Designing a minibinder against the UPF0102 protein F8390_04805

The target is the UPF0102 protein F8390_04805 from Corynebacterium.

Target sequence: MTRHQGDAGEAMAAEYLERQGYEIVQRNCVVQVEGFRAEIDIVARDPQAQQVVFVEVKFRATEADGAGVGAITPTKLRRMRRAAGVWLSLHRPAERCSPRVDVVDVGPWGIREHLKDVW

Starting binder sequence: SEDYDDEDERLIQKVLEVAKEDPKYKGITKKAAEDLVFRVMDNDPDDVIELFNGFDEDDVEKALKKLYNYDDADFEEASDDMVNLILEYLANQ

Modelled complex:
Amino acid sequence: MTRHQGDAGEAMAAEYLERQGYEIVQRNCVVQVEGFRAEIDIVARDPQAQQVVFVEVKFRATEADGAGVGAITPTKLRRMRRAAGVWLSLHRPAERCSPRVDVVDVGPWGIREHLKDVW
Amino acid sequence: SEDYDDEDERLIQKVLEVAKEDPKYKGITKKAAEDLVFRVMDNDPDDVIELFNGFDEDDVEKALKKLYNYDDADFEEASDDMVNLILEYLANQ
Repeated sequence: MTRHQGDAGEAMAAEYLERQGYEIVQRNCVVQVEGFRAEIDIVARDPQAQQVVFVEVKFRATEADGAGVGAITPTKLRRMRRAAGVWLSLHRPAERCSPRVDVVDVGPWGIREHLKDVW
Repeated sequence: SEDYDDEDERLIQKVLEVAKEDPKYKGITKKAAEDLVFRVMDNDPDDVIELFNGFDEDDVEKALKKLYNYDDADFEEASDDMVNLILEYLANQ
């Protein structure tokens, strides 16, 4: 996936999340501590559930690419959990919010799948 | 297991330890190993394959599959191929 395709997919995911009622807090957020550096594609707030949602965006240029949400690797999921923990330690949300990890799979025609709470 | 695994740190340490065993890797710094490990661990597989474009693509893809898809397998075995690719990459800079 090229940088331009990834940027477009993330923009589509952010627009989708806004339409679903989420508040976008950050995009392309880098967290770093000793020995660990990760980028979180989207950090959002779901005010109805009082959750901070850490979103991984998967973009596929064609329907034939076949990389659905089931293609998230175990290593990537563990790294997302750690990145979420680091983010929370640094940003301490003002209101009580529980964390959640989601995956948004984006195709050329829009959002193909939004898998909630995958951790 | 730990909910927030230290895989990046373990991979960095393994690269540095293996580097000590062969004089051709003598120039590899901790900073260089860290930077490359972060790129390997935090990018999509296709981006990592492009990063390693001087290597056989099938070798890179196979190493990434092992590293990205271990669940209950031993990290040391799962990371061996990628560690070797990282060392060869850094030695040729």

All structures and changes in binding described here are a model's predictions, not laboratory measurements.

Step 1. Q: What does Ile12Tyr/Asp44Met/Asn69Glu do to the starting design?
A: The variant is expected to be a much weaker binder. Beforehand, Ile12 in the binder's first helix grazes target Gly35, its loop residue Asn69 brushes target Thr73, Pro74 and Thr75, and its Asp44 sits near the like-charged target Glu56. Removing that repulsion might seem helpful, but the model can no longer place the binder reliably, and no single swap can be blamed. The start remains the running best.

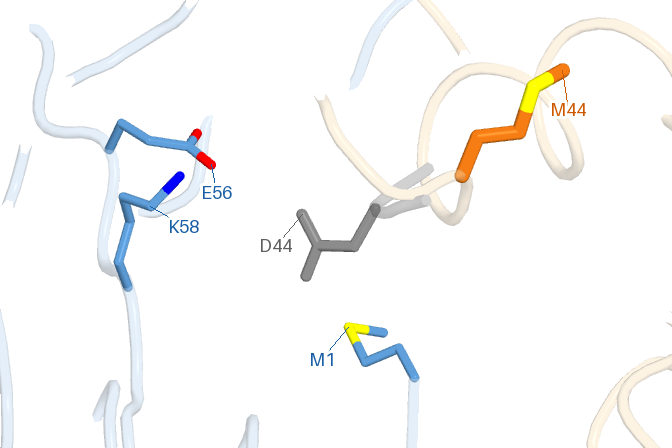
Asp44Met with target Met1, Glu56 and Lys58, showing the old side chain in gray, the new one in orange and the target's residues in blue. These views use one predicted model apiece and draw its polar contacts as dashes; some don't hold up in repeat predictions, and the text doesn't count them.

Step 2. Q: How does Tyr70Ala, in the loop after the binder's fourth helix, fare?
A: By the model, it is less likely to bind, and is dropped. Tyr70 lightly touches target Pro74, Thr75 and Arg78, while alanine makes a backbone hydrogen bond to Arg78. That bond apparently cannot replace the ring, which may support the loop or cover the helical edge of the site.

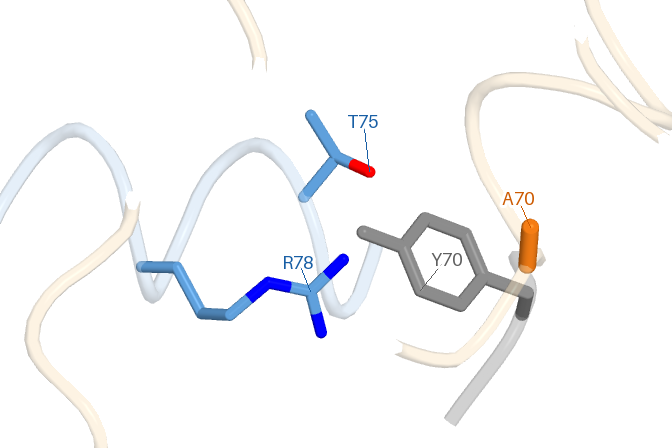
Tyr70Ala beside target Thr75 and Arg78.

Step 3. Q: What about Asp72Glu, two residues along?
A: Predicted binding is about the same. This loop swap keeps the negative charge and adds one carbon, and neither side chain has a lasting contact with the target. The running best keeps Asp72.

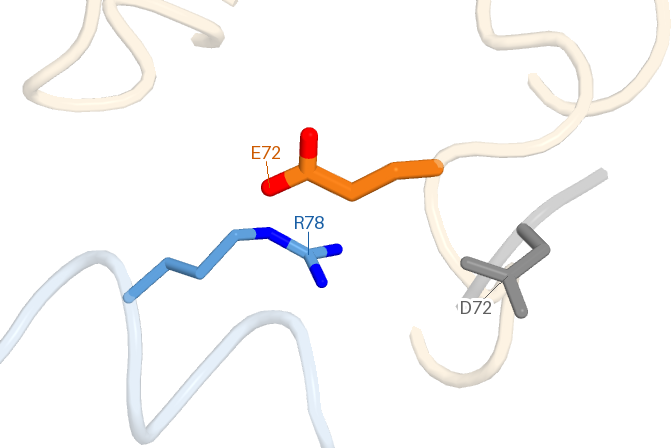
Asp72Glu with target Arg78.

Step 4. Q: What follows from Asp6Pro, just before the binder's first helix?
A: A far weaker binder is expected, and the swap is discarded. Asp6 only skims target Arg82, yet with proline the model finds no dependable binding arrangement. Proline restricts the backbone and lacks an amide hydrogen, so it may disturb the stretch that presents the binder's Glu7, Asp8 and Glu9 to the target's arginines.

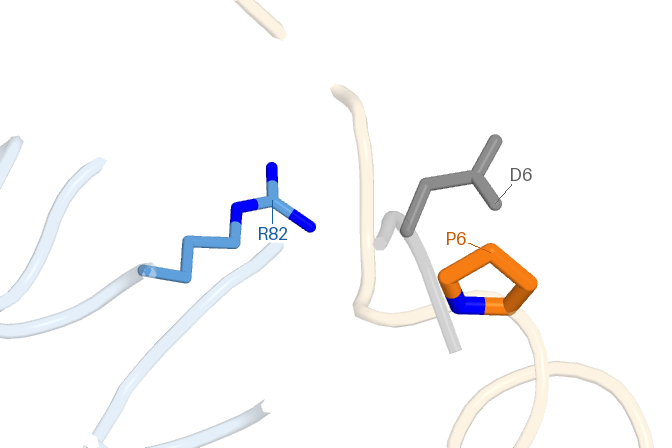
Asp6Pro next to target Arg82.

Step 5. Q: And Asp6Val, at the same position?
A: This variant is about as likely to bind as the running best, by the model, and is not adopted. Valine rests against target Phe36 and Arg82, more contact than aspartate makes, with no net benefit. Since the charge is dispensable here, proline's trouble more probably lies in its backbone.

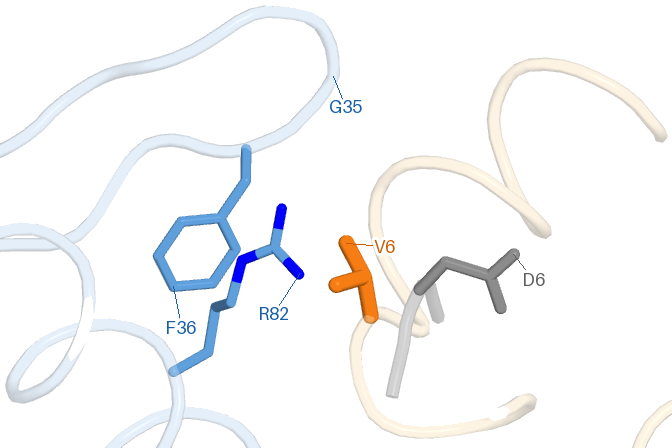
Asp6Val with target Gly35, Phe36 and Arg82.

Step 6. Q: What does Asp3Tyr do in the binder's N-terminal loop?
A: It makes binding much less likely, by the model, and is rejected. Asp3 holds no regular contact with the target, but with tyrosine the placement of the whole binder becomes uncertain. The contacts do not explain this, though losing an acid or adding bulk near an arginine-rich surface could matter.

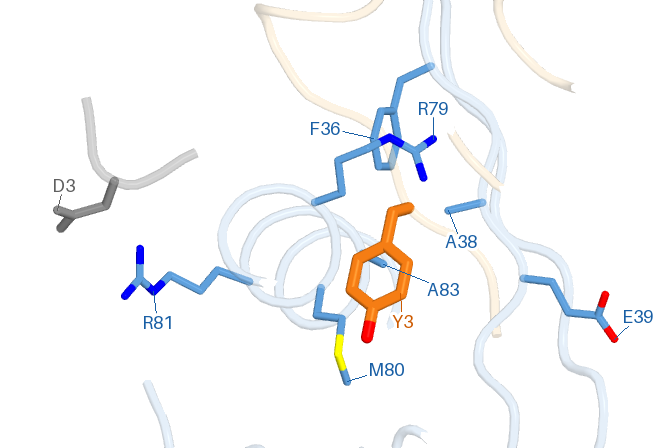
Asp3Tyr, with the variant overlaid on the earlier design's pose, shown with target residues including Phe36, Arg79 and Arg81.

Step 7. Q: How does the design respond to Asp42Phe, just after its second helix?
A: It is expected to become a much weaker binder. Asp42 forms salt bridges with target Lys76 and Arg79, hydrogen-bonds to the backbone of target Glu39, and lies against target Ala38 and Arg79. A small acid thus links the target's strand and helix. Phenylalanine can supply none of those polar bonds, which probably explains why no credible complex emerges. Asp42 stays.

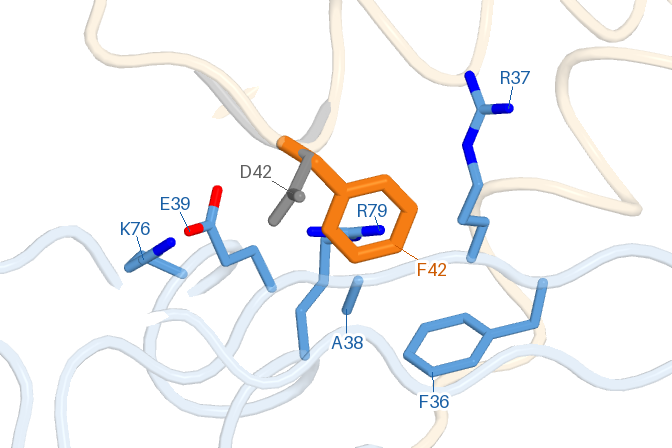
Asp42Phe, with the variant overlaid on the earlier design's pose, shown with target residues including Glu39, Lys76 and Arg79.

Step 8. Q: What is the effect of Asp8Glu in the binder's first helix?
A: The model finds this variant far less likely to bind, so it is set aside. Asp8 nestles against target Phe36 and forms a salt bridge with target Arg79. Glutamate has the same charge, yet leaves the binder without a reliable position. The inference is that reach matters here, and one extra carbon spoils the fit.

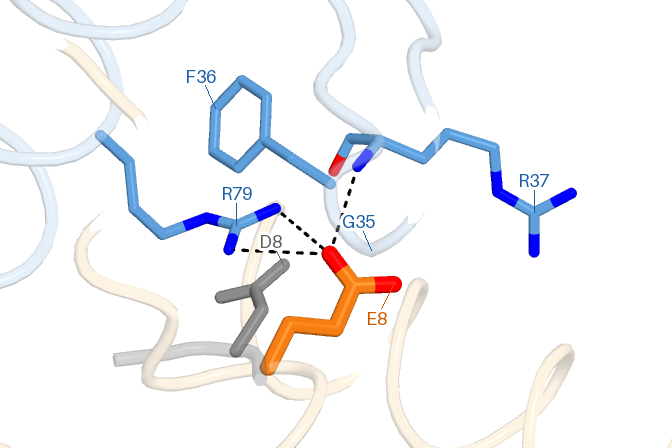
Asp8Glu with target Gly35, Phe36, Arg37 and Arg79.

Step 9. Q: Where does Glu9Asp/Lys30Ser/Tyr70Met lead?
A: It leads to what is expected to be a weaker binder, and nothing is kept. Shortening Glu9 in the first helix loses its salt bridge to target Arg82 and loosens its contact with target Gly35. Ser30 in the second helix gives up lysine's salt bridge to target Glu34, although the repulsion between binder Glu34 and target Glu34 also disappears. Met70, like Ala70 earlier, makes a backbone hydrogen bond to target Arg78. The lost bridges are plausible causes, but so is the missing tyrosine.

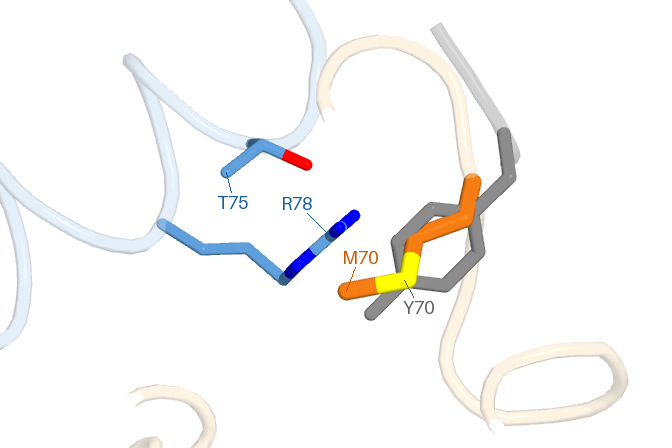
Tyr70Met beside target Thr75 and Arg78.

Step 10. Q: Back at binder position 8, what does Asp8Arg do?
A: A much weaker binder is predicted, and Asp8 remains. In place of aspartate's contacts with target Phe36 and Arg79, the model offers no trustworthy complex. Arginine would face a like charge in Arg79, but glutamate also fares badly, so excess length may be the problem they share.

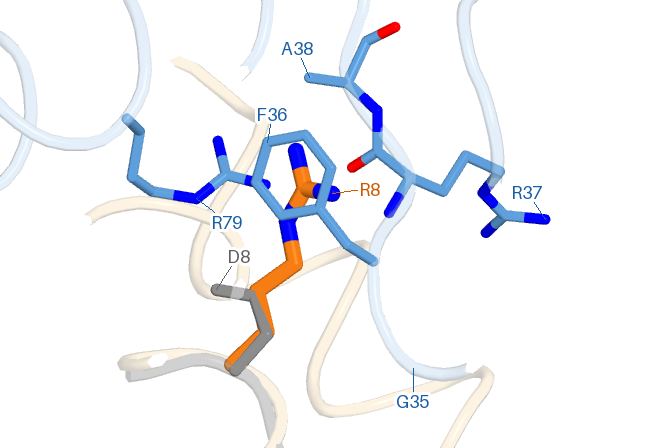
Asp8Arg, with the variant overlaid on the earlier design's pose, shown with target residues including Phe36, Arg37 and Arg79.

Step 11. Q: How does Glu7Gln/Phe38Ala/Tyr68Met, spread over three binder helices, turn out?
A: The variant is less likely to bind, by the model, and is not kept. Gln7 offers target Arg78 a hydrogen bond where glutamate had a salt bridge. Binder Ala38 loses the ring that covered target Gly35, Phe36 and Arg37. Met68 gives up tyrosine's contact with target Thr73 and its backbone hydrogen bonds with Thr75, meeting target Trp119 instead. The binder sits differently overall, and the cost cannot be divided among the swaps.

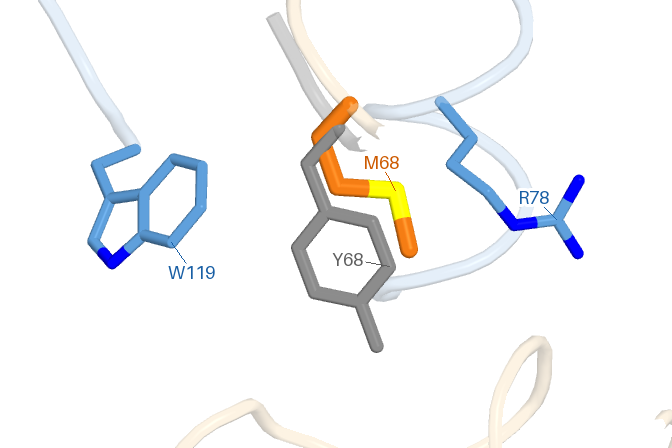
Tyr68Met, with the old binder overlaid on the new pose, shown with target Arg78 and Trp119.

Step 12. Q: What comes of Asp35Glu in the binder's second helix?
A: This design is expected to be a stronger binder. Asp35 only grazes target Arg37, whereas glutamate forms a salt bridge with it. The extra carbon seems to bring the charge within reach of this strand residue. The variant becomes the running best.

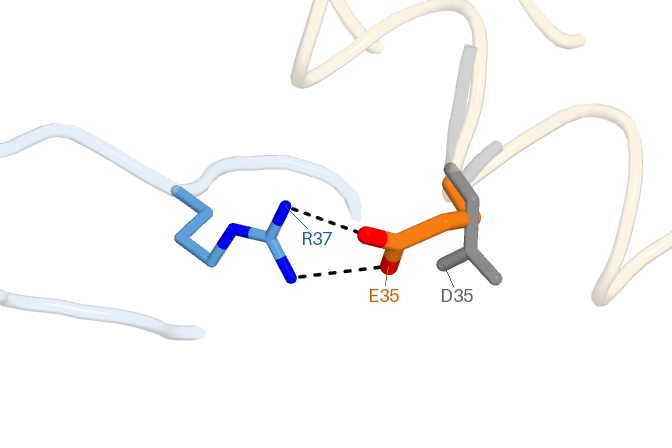
Asp35Glu with target Arg37.

Step 13. Q: What happens with Glu7Met in the binder's first helix?
A: Binding becomes less likely, by the model, so the swap is dropped. Glu7 lies along target Arg78 and pairs with its charge, while methionine leans on target Thr75 instead. Binder Asp42 also loses its snug fit against target Arg79. A nonpolar contact appears to be a poor substitute for the salt bridge.

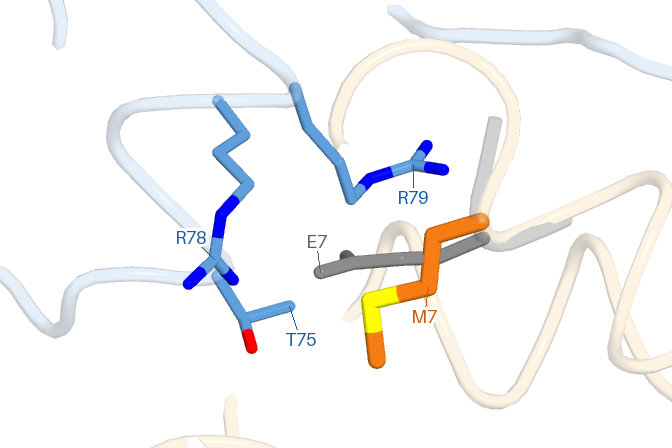
Glu7Met with target Thr75, Arg78 and Arg79.

Step 14. Q: How does Leu67Phe fare in the binder's fourth helix?
A: The result is expected to be a far weaker binder, and Leu67 stays. Both residues make a backbone hydrogen bond to target Thr75, and binder Tyr68 even gains contact with that threonine. Elsewhere, however, binder Glu9 loses its salt bridge to target Arg82. The larger ring may shift the binder's helices, though these contacts hardly account for so large a drop.

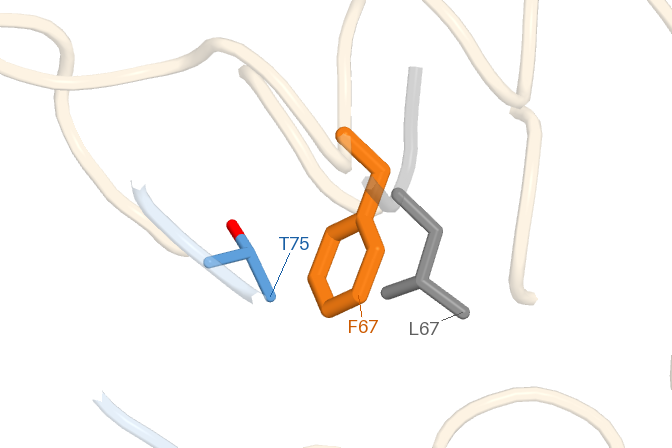
Leu67Phe beside target Thr75.

Step 15. Q: What does Glu7Asp do in the first helix?
A: By the model, it makes the design more likely to bind. Aspartate keeps the salt bridge to target Arg78, though it no longer lies along that side chain as glutamate did. The contacts do not show why this helps; perhaps a shorter acid has less freedom to lose on pairing. Asp7 joins Glu35 in the running best.

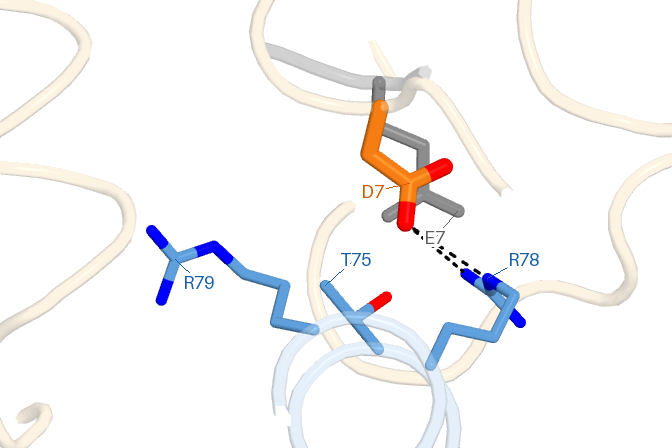
Glu7Asp with target Thr75, Arg78 and Arg79.

Step 16. Q: What about Asp5Thr in the binder's N-terminal loop?
A: Expected binding is essentially unchanged. Asp5 makes a backbone hydrogen bond to target Arg82, and threonine has no persistent target contact, so that bond seems to contribute little. The running best retains Asp5.

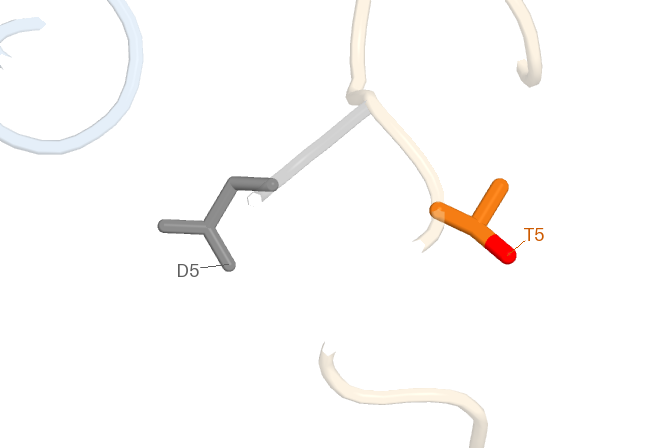
Asp5Thr, with the old binder overlaid on the new pose and no target residue near enough to draw.

Step 17. Q: How does Asp3Glu/Gly27Lys/Arg39Glu compare with the running best?
A: The two are about equally likely to bind, by the model, and the swaps are left behind. Binder loop positions 3 and 27 make no lasting target contact before or after. In the second helix, Arg39 brushes target Arg37, and glutamate turns that into a salt bridge. Binder Glu35 may already satisfy this arginine, or the other swaps may mask a gain.

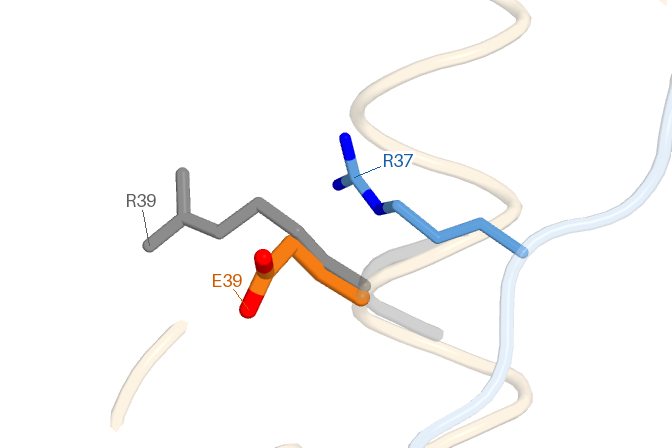
Arg39Glu with target Arg37.

Step 18. Q: What does Asp6Pro do now that the binder carries Asp7 and Glu35?
A: Once again a much weaker binder is expected, and the swap is discarded. Aspartate's faint contact with target Arg82 gives way to a complex the model cannot settle on. The repeat supports the idea that this backbone does not accommodate proline.

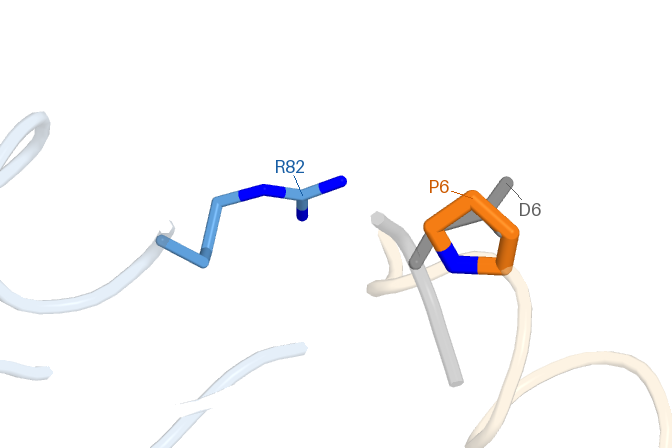
Asp6Pro alongside target Arg82.

Step 19. Q: What results from Tyr4Arg/Pro45Glu/Asp72Glu?
A: The variant is expected to be a stronger binder and becomes the running best. Loop residue Tyr4, which lay against target Arg81 and Arg82 at the start, has no steady contact by now, and arginine only skims target Arg78. Position 45, in the binder's third helix, stays clear of the target, and Glu72 loses aspartate's light touch on Arg78. These contacts do not explain the gain. Asp72Glu alone made little difference in an earlier design, and neither other swap is tried separately.

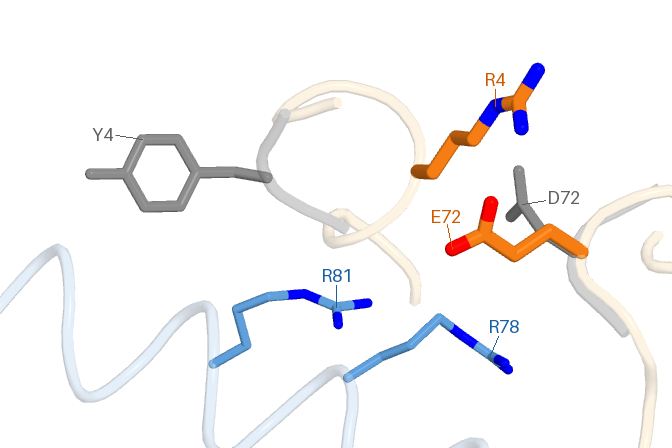
Tyr4Arg and Asp72Glu, with the old binder overlaid on the new pose, shown with target Arg78 and Arg81.

The best design overall carries Tyr4Arg/Glu7Asp/Asp35Glu/Pro45Glu/Asp72Glu. It is expected to be a much stronger binder than the start, and the model is confident of its interface.

Final binder sequence: SEDRDDDDERLIQKVLEVAKEDPKYKGITKKAAEELVFRVMDNDEDDVIELFNGFDEDDVEKALKKLYNYDEADFEEASDDMVNLILEYLANQ

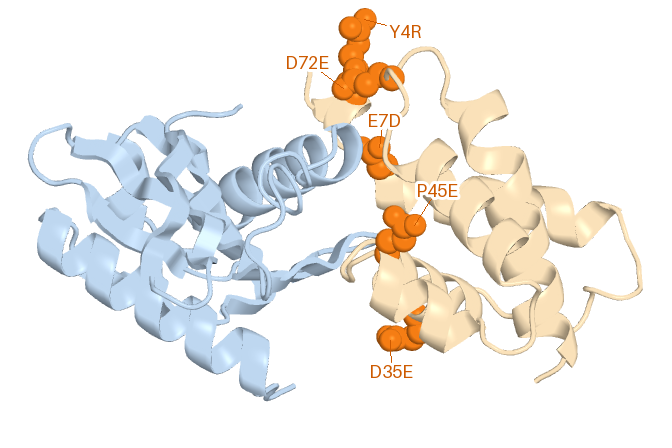
The final complex, with the target in pale blue, the binder in pale orange and the side chains that differ from the start as orange spheres.

So what does this target want? The predictions favor acids of the right length facing its basic side chains. On the binder, that means Asp7 for target Arg78, Asp8 for target Arg79, the longer Glu35 for target Arg37, and Asp42 between target Lys76 and Arg79. Binder Lys30 supplies the opposite charge for target Glu34, though it is never changed alone.

Around these pairs, the modelled interface uses binder Phe38 over target Gly35, Phe36 and Arg37, Ile12 against target Gly35, and Met41 against target Arg79. The backbones of binder Leu67 and Tyr68 engage target Thr75, while Tyr70 ends up against target Arg78. Of the rings at binder positions 38, 68 and 70, only Tyr70 is tested by itself, and it is preferred to alanine.

The predictions argue against proline at binder position 6, longer side chains at 8, methionine in place of the acid at 7, and aromatic swaps at 3, 42 and 67. They give little reason to add a contact for its own sake, since neither Val6 nor the variant with a second acid facing target Arg37 improves expected binding.